The target is a bacterial polymerase beta nucleotidyltransferase domain-containing protein.

Target sequence: MTSTIPTQAPQRFGLPEAAIGAIQLVMAAHPEVERAILYGSRAIGRQRPASDIDLTLIGAAITPGTMARIEAELDDLLLPWMIDLSRLADLSHPPLREHIERVGVVLYGREPSPAGTP

Starting antibody Fv, numbered sequentially along each chain: VH: QVQLVQSGGEVKKPGASVKVSCKASGYTSDDALYSWVRQAPGQGLEWMGWIDTYLDETNYEQKFQGRVTMTTDTSTGTAYMELRSLTSDDTAVYYCARIDYKTGSSGNYDGMDVWGQGTTVTVSS VL: DIQLTQSPDSLAVSLGERATINCKSSQSVYAPVLITNDLAWYQQKPGQPPKLLIYWASNRASGVPDRFSGSGSGTDFTLTISSLQAEDVAVYYCQQLFKSPYTFGGGTKVDIK

Backbone model:
Amino acid sequence: MTSTIPTQAPQRFGLPEAAIGAIQLVMAAHPEVERAILYGSRAIGRQRPASDIDLTLIGAAITPGTMARIEAELDDLLLPWMIDLSRLADLSHPPLREHIERVGVVLYGREPSPAGTP
Amino acid sequence: QVQLVQSGGEVKKPGASVKVSCKASGYTSDDALYSWVRQAPGQGLEWMGWIDTYLDETNYEQKFQGRVTMTTDTSTGTAYMELRSLTSDDTAVYYCARIDYKTGSSGNYDGMDVWGQGTTVTVSS
Amino acid sequence: DIQLTQSPDSLAVSLGERATINCKSSQSVYAPVLITNDLAWYQQKPGQPPKLLIYWASNRASGVPDRFSGSGSGTDFTLTISSLQAEDVAVYYCQQLFKSPYTFGGGTKVDIK
């Protein structure tokens, strides 16, 4: 007799895979976005079910217009969570940047060809 | 345009305390990081610690832990650094530097871009 | 703690010539999640506070002349003044902002030859 353990695709960061995928597709539609980094409570596993999704975007070509379009497209997903979106270049806060580097999770990344390996 | 004005120079005896103030003006956000840096005569820059009014946290360099207290008064936009149990090795110019929590669309500075004029503290017996 | 070693300790350069200052860290200050080298450069003239020149290794702060440029990654960083001017006589410091304590280099004094 074989036992089948019921499996549920694990939620990452307390979010369904469908929600993560939808966010990733929005980011992929904007070539200016090099990375989207999840931080805050969901990145460290301290989230509540209603916790915000804290995202910061990396990309030298991201403009205020880019940010406004991404915000509108994320809003159009009709997700049940607030998305706190920022551009990393606008976060002038070394302790927060240190925290994001330590615990931040790359939710979306565009991998350009790396500079030569030393 | 943000400006930082520090309290005037002080002469102290060994074992005393000093409290340096740093008043900010022209800022657009009440939340900021204040960092304190000192420079002994003829020496380089020495980082002492920071106080962050957004996170409501402090972080002190280990050699100052237990001797330093950094506080803020957000109603006046003033940061304070108190150094206790002074010795002659504490003779230095003490600088404050401020980073607003939120920068405008002109970019982010991951560096201390606004500095006070410095406060000279002389500790002599 | 991350130690920063600057070289040379002092440098004399003729007006209009290139000045090059090196900063080496004891550990990498590259932040792979943020994709930044968390290294800043400052200019300090006698009796004045430091002034930010360069952040994230290579980005000029607002109002800094084009003759100042920063380069490097990981542990090895360089500040270059492409054509030294009289007003550039100062002490230059690197600082890492990768991991607290946010340490400074020992400084490099630049003079006119």

All structures and binding outcomes here are computed predictions, not experimental measurements.

Q: Light L34 nestles against target L88, R97, I100 and E101, while light Y102 touches target P94 and hydrogen-bonds to E98. What do light L34->M and Y102->E do together?

A: The modelled interaction gets weaker, so the starting design stays. No reliable pose emerges. Glutamate may be repelled by target E98, but either replacement could be responsible.

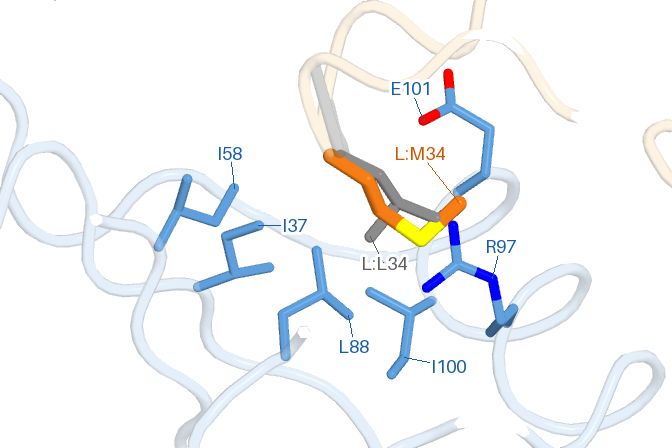
Light L34->M near target L88, R97, I100 and E101, with the old side chain gray, the new one orange and target residues blue. The close-ups each come from a single predicted structure, whose polar contacts are dashed; the text goes by what most predictions agree on, which may be fewer bonds.

Q: Light I35 rests against target R35 and I58. What happens with light I35->N?

A: This variant weakens the modelled interaction and is dropped. Its placement is uncertain, but a polar amide probably suits target I58 less well than a hydrocarbon does.

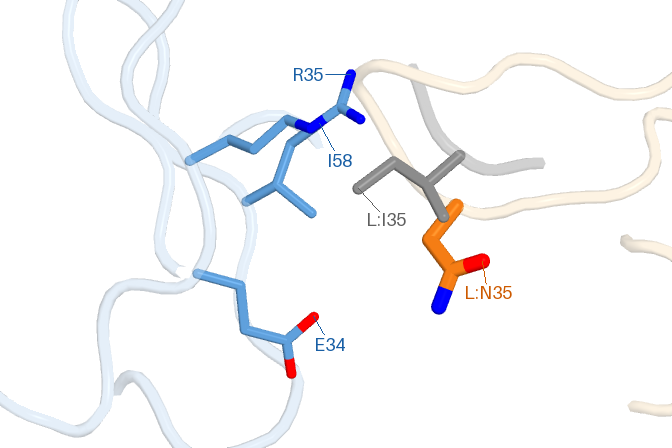
Light I35->N, overlaid on the earlier design's pose, with target E34, R35 and I58.

Q: Light K99 grazes target E98, and light Y102 contacts both E98 and P94. How does light K99->S with Y102->F fare?

A: The predicted interaction is weaker, and neither is kept. The pose is unresolved. Losing a positive charge and a tyrosine hydroxyl near acidic target E98 could both matter.

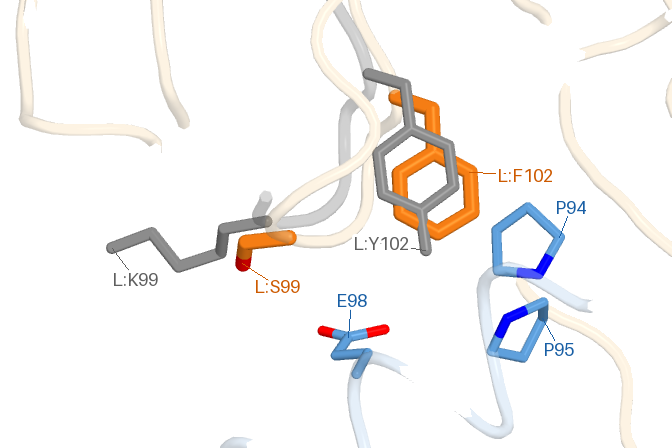
Light Y102->F and K99->S with target P94, P95 and E98.

Q: Heavy Y109 makes only glancing contact with target S92. What follows from heavy Y109->S?

A: The modelled interaction gets stronger, making this the best design so far. Heavy S109 forms a backbone hydrogen bond with target S92. Removing the bulky ring may let the loop settle closer.

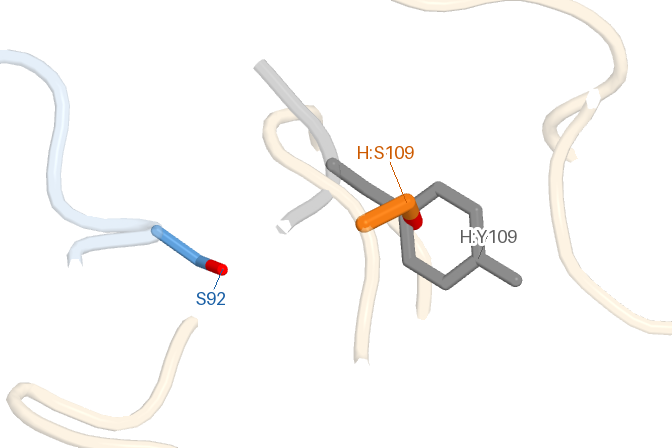
Heavy Y109->S beside target S92.

Q: Light D38 forms a salt bridge with R97, in a target helix. What does light D38->E do?

A: It makes the modelled interaction much stronger and is carried forward. The salt bridge persists, light V33 reaches target G104, and the backbone hydrogen bond to target S92 passes from heavy S109 to heavy D100. Glutamate carries the same charge one carbon farther out, which probably lets it meet the arginine more comfortably.

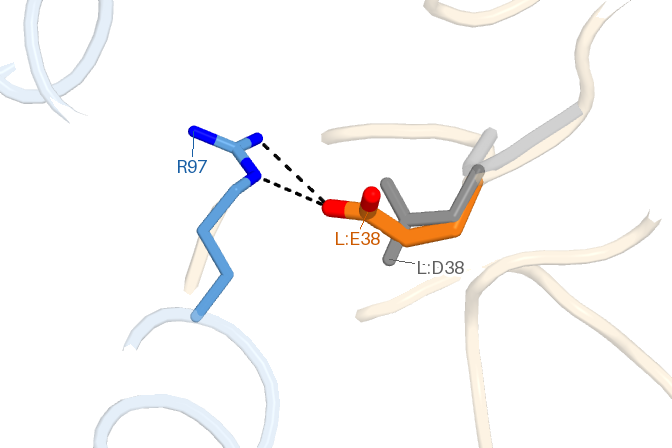
Light D38->E beside target R97.

Q: Light L34 sits among target L88, R97, I100 and E101, with a backbone hydrogen bond to E101. What about light L34->D?

A: Against the best design so far, the modelled interaction is much weaker, and leucine stays. There is no dependable pose, but aspartate would likely bury a charge among hydrophobic side chains and beside acidic target E101.

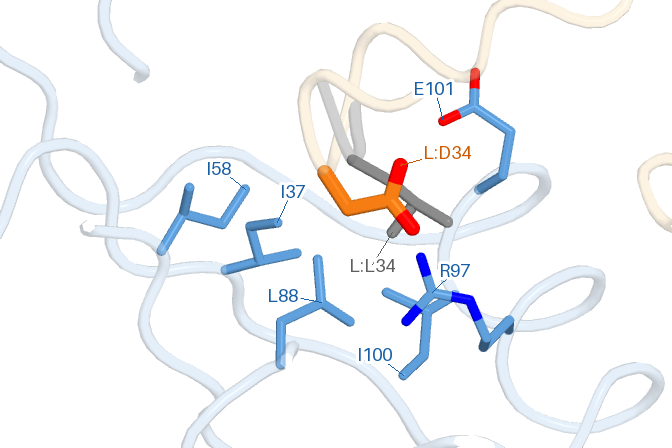
Light L34->D, overlaid on the earlier design's pose, with target L88, R97, I100 and E101.

Q: Heavy I99 lies against target S92 and P94, and light E38 pairs with target R97. What comes of heavy I99->L with light E38->S?

A: The modelled interaction weakens greatly, so both are discarded. No clear pose is found. Serine cannot form the salt bridge, a plausible cause, although the reshaped heavy side chain may contribute.

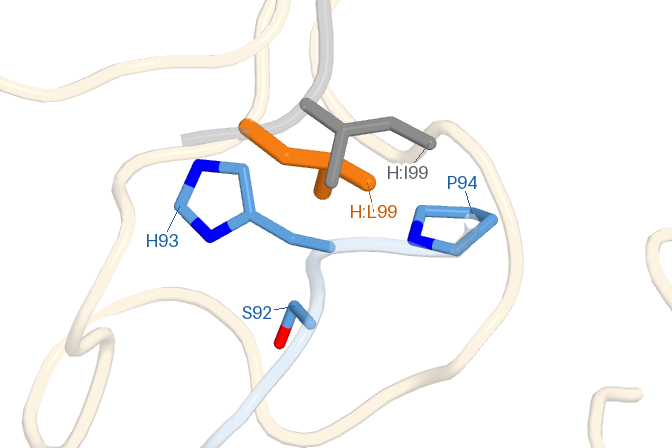
Heavy I99->L with target S92, H93 and P94.

Q: Light V33 touches target I37, E101 and G104, and makes backbone hydrogen bonds with R35 and E101. How does light V33->H compare?

A: A much weaker modelled interaction results, and valine remains. Histidine keeps the backbone bonds and adds hydrogen bonds to target E101, but loses contact with I37 and G104. The polar gains apparently cannot repay the lost nonpolar fit.

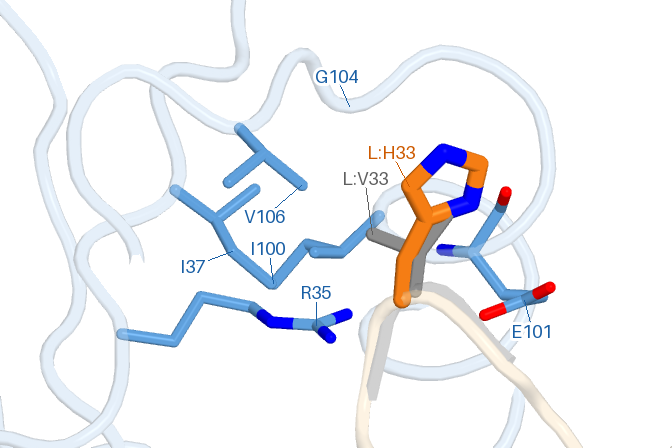
Light V33->H with target R35, I37, E101 and G104.

Q: Light Y102 leans on target P94 and hydrogen-bonds to E98. What is the effect of light Y102->W?

A: The predicted interaction becomes far weaker, so tyrosine is retained. Tryptophan keeps both contacts and adds target P95, while heavy Y54 meets target H93 and light S100 bonds to target E98. These contacts do not explain the result.

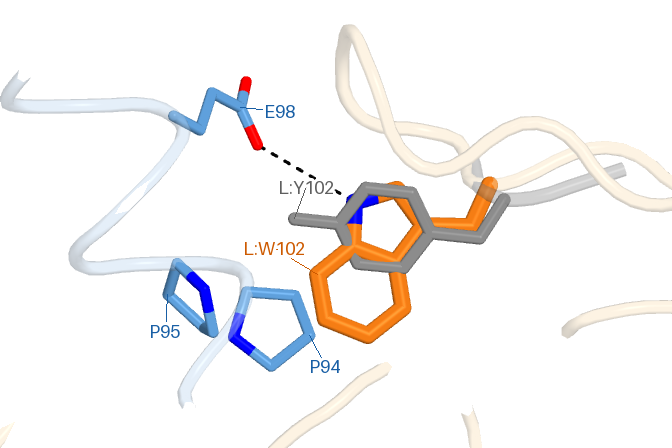
Light Y102->W with target P94, P95 and E98.

Q: In the best design so far, heavy L33 touches target H93 and P95. What does heavy L33->I change?

A: The modelled interaction gets weaker, and the variant is set aside. Isoleucine touches the same residues, so the contacts offer no explanation. Its branch next to the backbone may fit awkwardly.

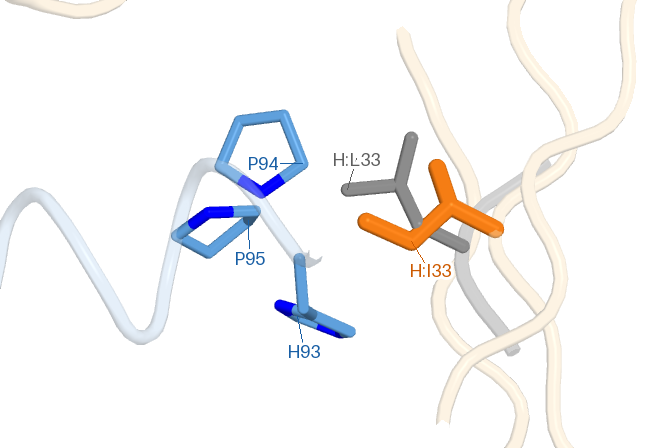
Heavy L33->I with target H93, P94 and P95.

Q: With heavy L33 still against target H93 and P95, what does heavy L33->A change?

A: The modelled interaction strengthens, and alanine joins the best design so far. It keeps both contacts and adds a backbone hydrogen bond with target H93. Heavy D52 and light Y102 now touch target P95, and the tyrosine also bonds to the backbone of target P94. Heavy D100, Y101 and D110 give up interactions with target S92, H93 and R97, respectively. A small side chain may allow a closer approach than either leucine or isoleucine.

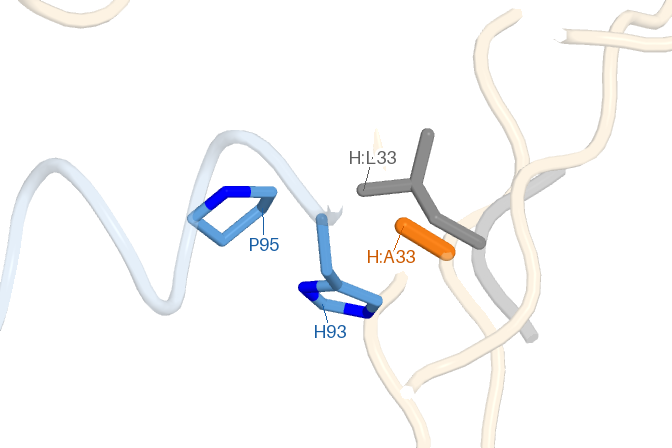
Heavy L33->A with target H93 and P95.

Q: Heavy D52 hydrogen-bonds to target H93 and touches H93 and P95, while light V33 now rests on target I37 and E101. How do heavy D52->S and light V33->L fare?

A: Together they give a stronger modelled interaction, and both are kept. Serine retains just the hydrogen bond. Leucine preserves valine's contacts and reaches target G104, and heavy Y101 gains target L91. Leucine may fill its site better, but neither replacement can be credited alone.

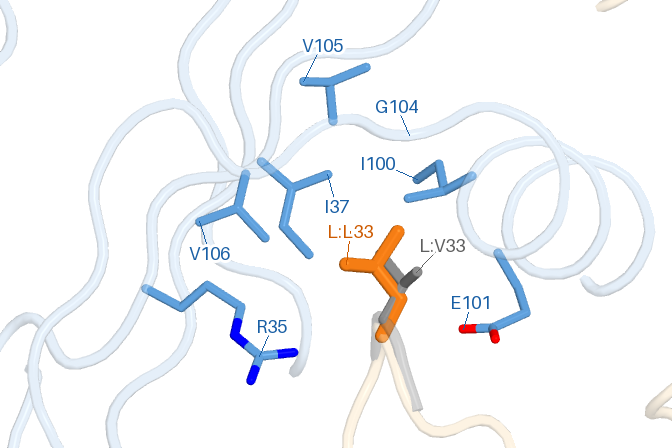
Light V33->L with target R35, I37, E101 and G104.

Q: Light S100 now has both backbone and side-chain hydrogen bonds with target E98. Where does light S100->L lead?

A: To a much weaker modelled interaction, so serine stays. Leucine finds no lasting contact with the target. Heavy L55 and Y101 also lose target L96 and L91, respectively, and light Y102 loses its bond to target P94. The serine probably helps hold the wider interface in position.

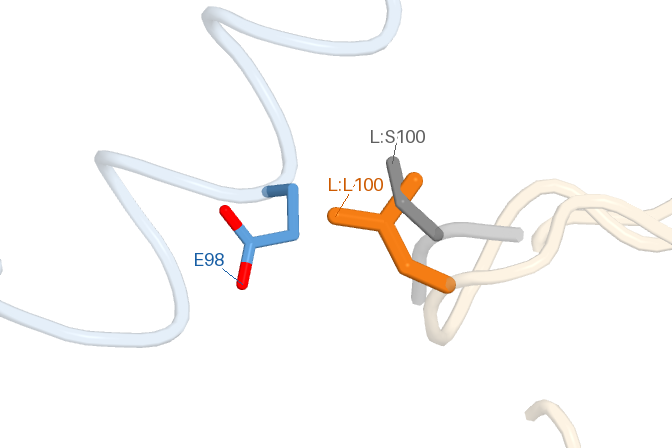
Light S100->L beside target E98.

Q: Light L34 is surrounded by target L88, R97, I100 and E101. What happens with light L34->Y?

A: The modelled interaction is far weaker, and the best design so far is unchanged. The variant cannot be placed reliably, but the ring may be too large for a site that accommodates leucine.

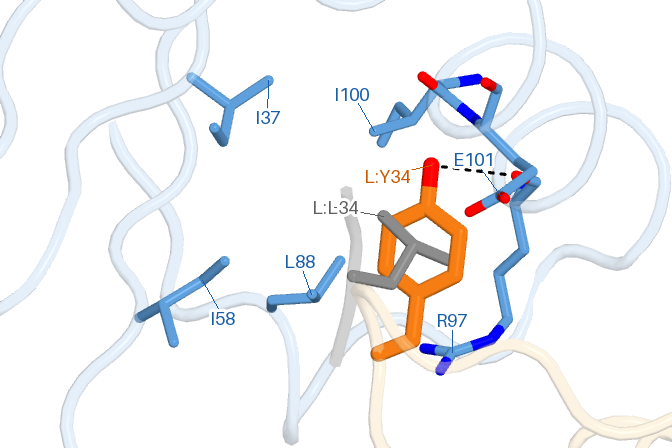
Light L34->Y with target L88, R97, I100 and E101.

Q: Light L33 contacts target I37, E101 and G104, with backbone hydrogen bonds to R35 and E101. What does light L33->Y bring?

A: It sharply weakens the modelled interaction and is not adopted. Tyrosine reaches target V106 and bonds to the backbone of G104, but the bond to R35 disappears. As with histidine, a ring seems to fit less well than an aliphatic side chain.

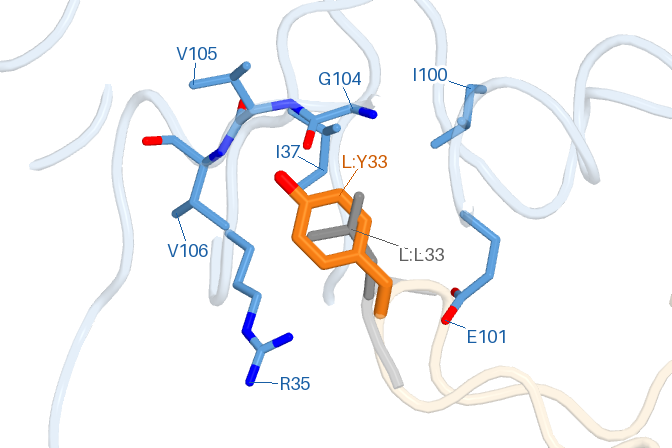
Light L33->Y with target R35, I37, E101, G104 and V106.

The best design overall carries heavy L33->A, D52->S and Y109->S with light V33->L and D38->E. Its modelled interaction is much stronger than the starting design's, and its interface is predicted with confidence.

Final sequence: VH: QVQLVQSGGEVKKPGASVKVSCKASGYTSDDAAYSWVRQAPGQGLEWMGWISTYLDETNYEQKFQGRVTMTTDTSTGTAYMELRSLTSDDTAVYYCARIDYKTGSSGNSDGMDVWGQGTTVTVSS VL: DIQLTQSPDSLAVSLGERATINCKSSQSVYAPLLITNELAWYQQKPGQPPKLLIYWASNRASGVPDRFSGSGSGTDFTLTISSLQAEDVAVYYCQQLFKSPYTFGGGTKVDIK

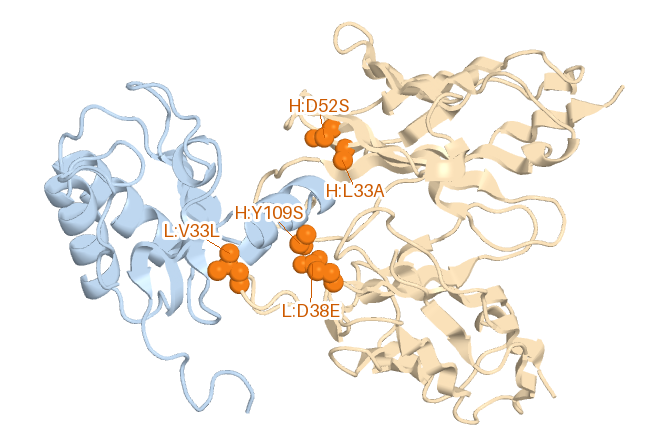
The whole final complex, with the target pale blue, the binder pale orange and side chains that differ from the start as orange spheres.

The predictions favor a binder that grips the target from H93 to E101 and covers the neighboring strand residues R35, I37 and I58. On the light chain, that means aliphatic side chains at 33, 34 and 35 (leucine, leucine and isoleucine), glutamate at 38 to pair with target R97, and serine at 100 and tyrosine at 102 to hydrogen-bond with target E98. On the heavy chain, they favor small residues: alanine at 33 against target H93 and P95, and serine at 109, although its own bond to the target does not persist. Serine at heavy 52 maintains the bond to target H93, but is only tested in a pair.

The predictions argue against rings at light 33, aspartate or tyrosine at light 34, asparagine at light 35, leucine at light 100, tryptophan at light 102 and isoleucine at heavy 33. On this surface, a side chain's size and polarity appear to matter more than the extra contacts it can reach.